The target is a GNAT family N-acetyltransferase from Cytophagales.

Target sequence: MGIQIDHARPEEKESVVSFLKKADLLTEDLPSSLRNFLLAKHDGTLIGVAGLEIFGSVGLLRSVAVEPACQGKGIAGQMVGQLLAGAAEQGLQAVYLITTTADHYFDRYGFMAVNREQVPEAIQQTRQFGSLCPSSAVVMKRNLKYQTG

Starting minibinder sequence: DDALMNYILSPEFLEFIRKYMKNYAGSEAAAEALKFTVTLASGTKVTFDLGKLLDPDVAAEYRAIYDSYSPEDKAKFKDAFLDAQEGIFELN

Computed backbone of the complex, before any changes:
């Protein structure tokens, strides 16, 4: 299938912004460097984005979308999996996300809903947590180092 | 418990479907991404179209079909739905 996933380069920010706007996703709070963003491309054409913002020992998974023509190929899962693996390799303790529509999907990937009061202050101070997502959105967490047992 | 169909028919998910169809209006690939087929334990295949959920008659029909399924077939439905959601889900 000629699908390549690689890190976003600085010159690709305009393409990423356009892609996310078409999906009606937030762009006004994107980080300037896209350092922890992955892009999926088919024959050089951008068909998917997934991002992670790192705040000390925790991360915020964000900006995930895949072009509909690329359905059924597991591309979103591959990008999210790579971001989570990279976060674990960097020593992050947990990754968070905020969603109104994908909480059942993320259960498959080891995310669990948490009370908003349990969210680290660094995540609480993001624009997504504070004002850009509705108060009805679910915050989910995946532990990267912790295991019960 | 059977919270899945309540979620699929929730105002939040229906609004997502409406925005998705608007954002990708005219795209045959987007329309196909909203369809999924469940293979029941019997081997019977049933196709569902999330793009039709804004029609209350279809929503009611889908709920009735799902509610008629055994636990095994509800699990097959869930797997097929989540696989389809892979192609359309978004995160801000």

All structures and outcomes here come from computed predictions, not from measurements.

## Trial 1: N23R

The starting design serves as the parent, meaning the best design so far. In its helix 2, N23 hydrogen-bonds to the backbone of target A23. With N23R, predicted binding is essentially unchanged, and the parent stays. Arginine keeps the bond and adds packing against A23, but binder E86 and L91 lose some contacts.

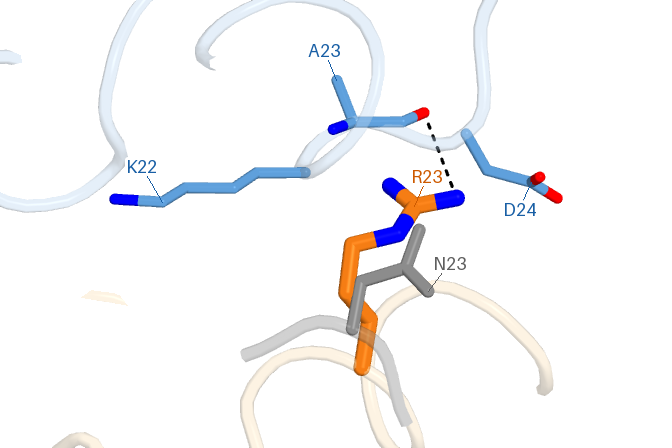
N23R beside target K22, A23 and D24, with the old side chain gray, the new one orange and target residues blue. Each close-up shows one of several predicted models, with close polar atoms joined by dashes; a bond that most other predictions lack is treated as absent in the text.

## Trial 2: A29S

A29S adds a hydroxyl to a helix 3 alanine that rests against target A69. The swap is computed to be neutral and is not kept. Serine touches the same residue, and its hydroxyl apparently finds no partner on the target.

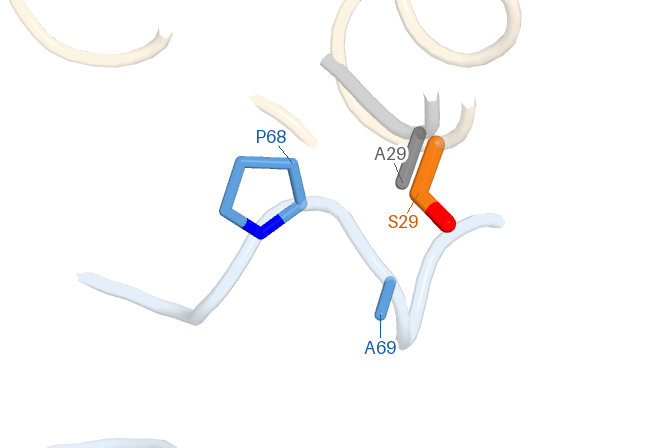
A29S near target P68 and A69.

## Trial 3: A29M

A29M puts a long, flexible side chain at the same contact with target A69. This is expected to reduce affinity, so alanine stays. Methionine still meets A69, and binder K19 gains contact with target D24; the contacts do not explain the decline.

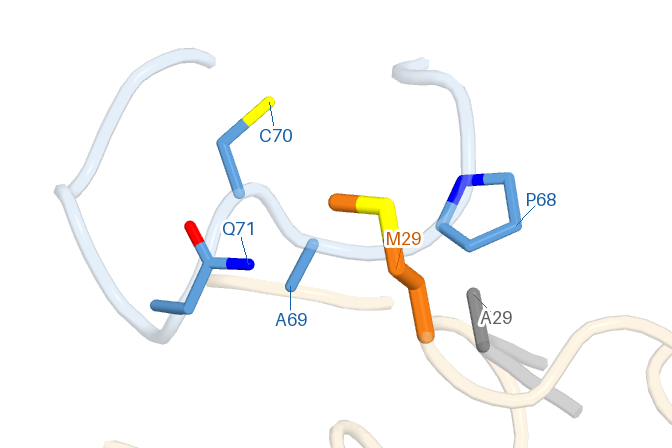
A29M with target P68, A69, C70 and Q71.

## Trial 4: L91I

L91I alters the binder's C-terminal loop. The leucine nestles among target L61, R62, V64, L97, T99 and F106, while its backbone hydrogen-bonds to those of S63 and V64. Expected affinity hardly moves, and leucine is retained. Isoleucine packs against only R62, V64 and F106, but preserves the backbone bonds, which may matter more than the full set of side-chain contacts.

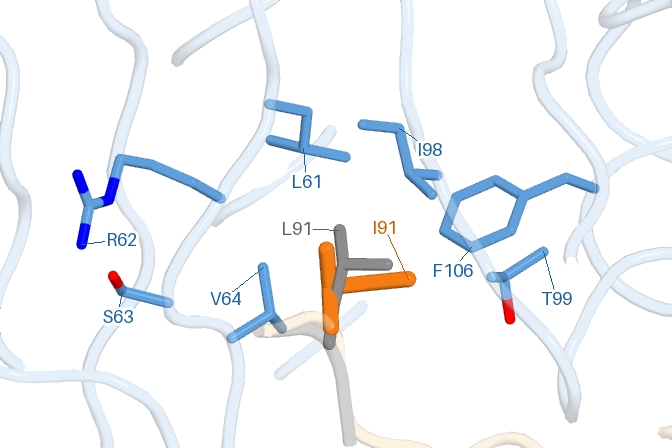
L91I among target L61, R62, S63, V64, T99 and F106.

## Trial 5: Y24Q

Y24Q replaces a helix 2 tyrosine lying against target K22 and P68. The swap is predicted to impair binding and is dropped. Glutamine reaches P68 but not K22, and neighboring binder N23 loses its hydrogen bond to target A23. These local losses may together account for the cost.

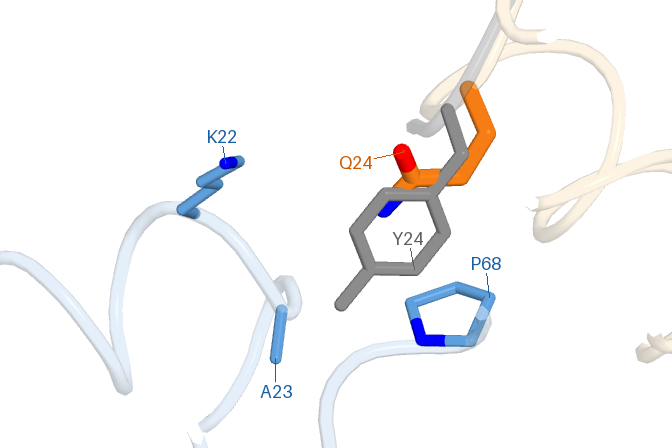
Y24Q beside target K22, A23 and P68.

## Trial 6: F89L

F89L exchanges an aromatic ring for a smaller, branched side chain in the C-terminal loop, where F89 contacts target V64, A76, A102, Y105 and F106. Predicted binding is far stronger, and this variant becomes the parent.

Leucine keeps all those partners except A102, while binder L91 loses touch with target R62 and L97. Added contacts therefore cannot explain the gain. Leucine may simply fit this largely hydrophobic pocket with less strain than the rigid ring.

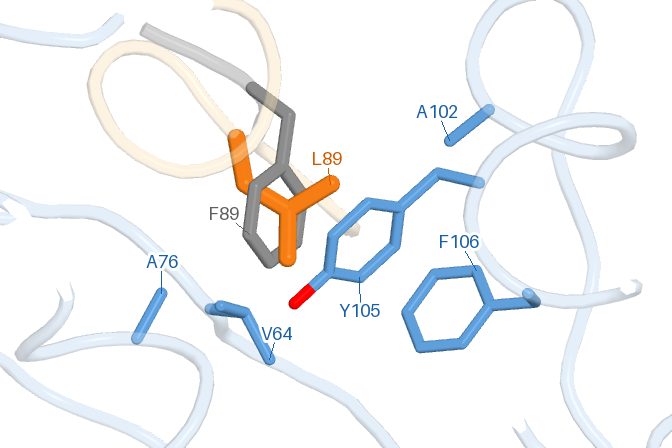
F89L among target V64, A76, A102, Y105 and F106.

## Trial 7: E86D

E86D shortens an acidic side chain in helix 5. In the parent, E86 lies against target G74 and Y105 and hydrogen-bonds to Y105 and the G77 backbone. The swap is expected to enhance affinity and is carried forward.

Aspartate retains these interactions, packs against target A76 and adds hydrogen bonds to the I75 and A76 backbones. Binder Q85 and L91 also gain packing. Backbone NH groups at the start of a helix are good partners for a carboxylate, and the shorter side chain probably positions its charge better among them.

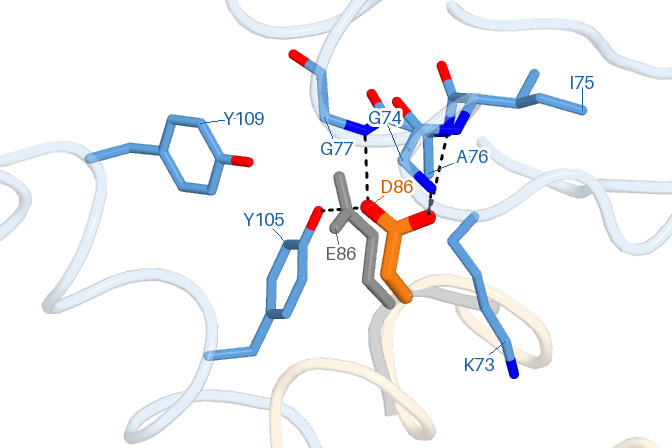
E86D with target G74, I75, A76, G77 and Y105.

## Trial 8: F13M

F13M changes a helix 2 phenylalanine that only grazes target T101. It is expected neither to help nor to hurt, so the parent stands. Methionine settles against T101 and binder Y20 meets target P68, but these additions seem to contribute little.

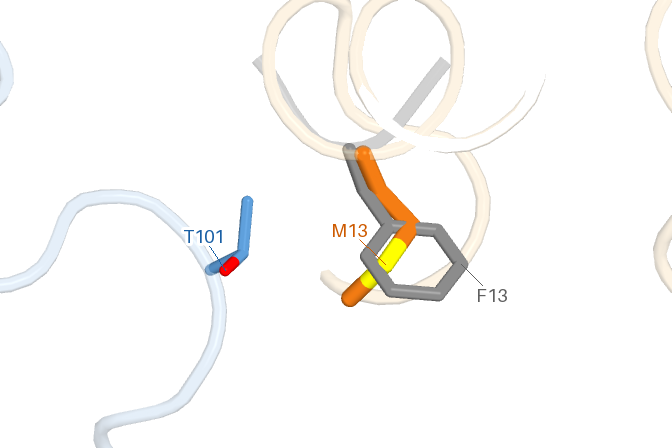
F13M next to target T101.

## Trial 9: A29L

A29L enlarges the helix 3 alanine, which in this parent touches both target P68 and A69. Computed affinity is about the same, and alanine remains. Leucine has the same partners. Its tolerance suggests that bulk alone does not explain the methionine result, although the parents differ.

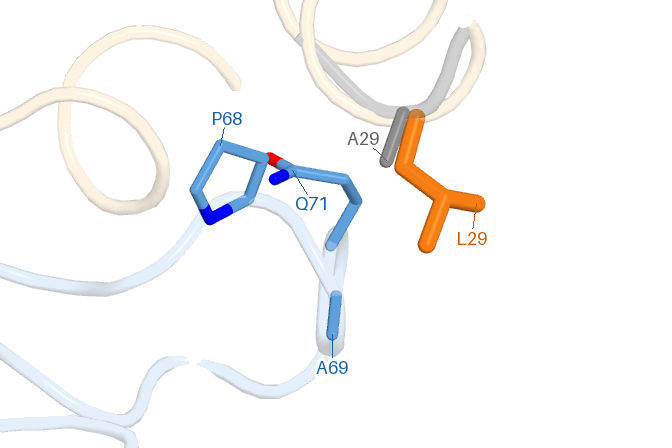
A29L near target P68, A69 and Q71.

## Trial 10: Y24N

Y24N substitutes a short amide for the ring that contacts target K22 and P68. Predicted binding holds roughly level, and the swap is not adopted. Asparagine makes only faint contact with P68, so the ring's packing appears dispensable here. The earlier glutamine penalty may instead reflect the lost bond from binder N23, or the different parent.

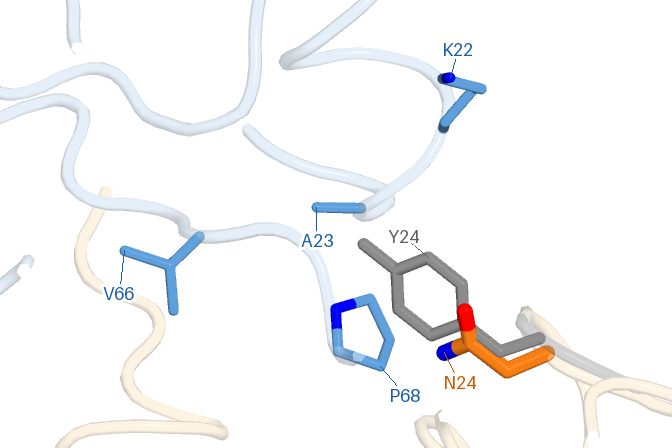
Y24N with target K22, A23, V66 and P68.

## Trial 11: L91M

L91M removes the branch from a side chain now surrounded by target L61, V64, L97, T99 and F106, at a position whose backbone pairs with S63 and V64. The swap is computed to be unfavorable, and leucine stays.

Methionine touches L61, V64 and F106, but the backbone hydrogen bonds disappear. Other contacts shift in both directions, with binder E12, for example, leaving target T100 and S136. Since isoleucine sheds packing yet keeps the backbone pairing at no predicted cost, losing that pairing is a likely cause.

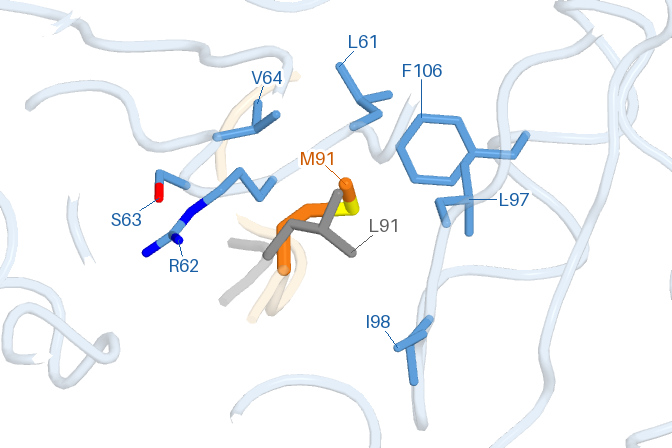
L91M among target L61, S63, V64, L97 and F106.

## Trial 12: L89D

L89D places a carboxylate where leucine contacts target V64, A76, Y105 and F106. Predicted binding is far weaker, and the swap is discarded. The variant cannot be placed reliably on the target, so its contacts are unknown. Stripping water from a charge to bury it in a hydrophobic pocket is probably too costly.

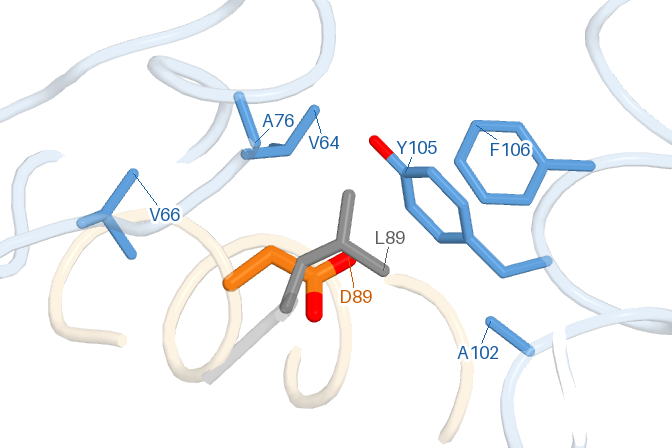
L89D overlaid on the parent's pose, with target V64, A76, Y105 and F106.

## Trial 13: Y7S

Y7S trims a helix 1 tyrosine that leans on target T101 and H104 and hydrogen-bonds to the T101 backbone. This is predicted to improve binding, and the variant becomes the parent.

Serine hydrogen-bonds to H104, and binder F13 now packs against T101. Meanwhile, binder E12 loses its bond to target S136, and binder L91 its contact with target T99. A small polar residue may suit the histidine better while letting helix 2 settle against T101.

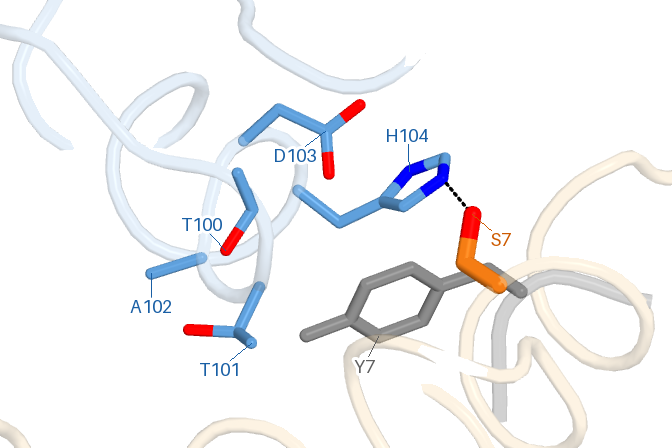
Y7S beside target T100, T101, A102, D103 and H104.

## Trial 14: E32V

E32V removes a charge from helix 3, where glutamate just brushes target Q71. No real change in affinity is predicted, and the parent is kept. Valine is similarly peripheral, probably too far out for its chemistry to matter, though binder L91 regains contact with target T99.

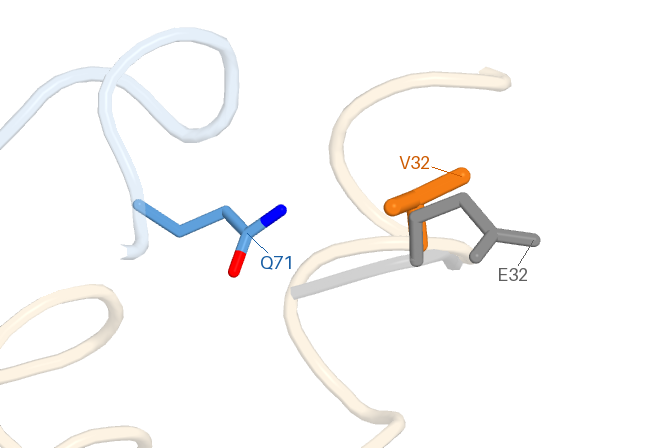
E32V near target Q71.

## Trial 15: S27D

S27D adds a charge at a binder loop position with no consistent target contact. The computed effect is negligible, and serine stays. Aspartate sits near the likewise negative target E67, but water may screen the repulsion.

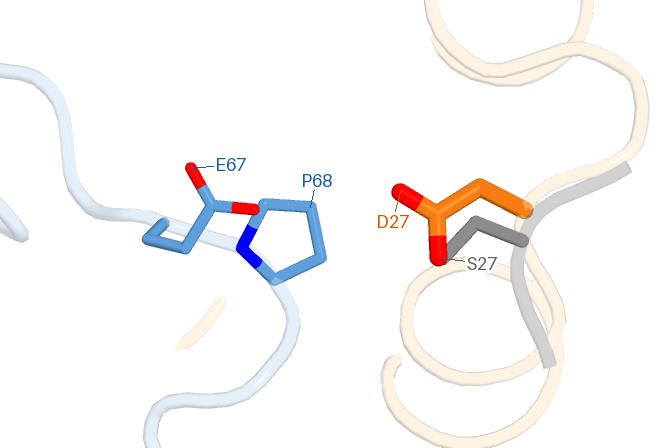
S27D near target E67 and P68.

## What the predictions favor

The best design carries F89L, E86D and Y7S. Its predicted binding is far stronger than that of the start, and its interface is modelled with confidence.

Final sequence: DDALMNSILSPEFLEFIRKYMKNYAGSEAAAEALKFTVTLASGTKVTFDLGKLLDPDVAAEYRAIYDSYSPEDKAKFKDAFLDAQDGILELN

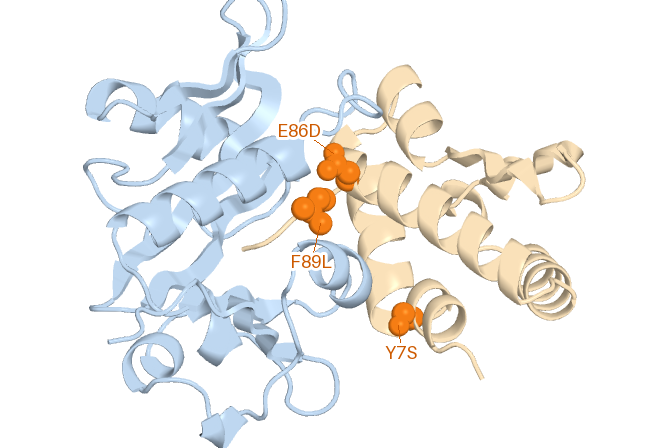
The final complex, with the target pale blue, the binder pale orange and the side chains changed by Y7S, E86D and F89L as orange spheres.

The predictions favor an interface carried mainly by the binder's helix 5 and C-terminal loop. Position 89 does best with leucine against target V64, A76, Y105 and F106. Position 86 prefers aspartate, bonding to the target backbone from I75 to G77. Position 91 accepts leucine or isoleucine, both of which preserve backbone pairing with target S63 and V64. In helix 1, position 7 favors serine over tyrosine beside target H104.

The model also shows salt bridges from binder D79 and D83 to target R108, and hydrogen bonds from binder Q85 and N92, although no trial tests these positions. The swaps tried at binder positions 13, 23, 24, 27, 29 and 32 offer no predicted gain. The predictions argue most strongly against aspartate or phenylalanine at 89, and also against methionine at 91 or 29 and glutamine at 24.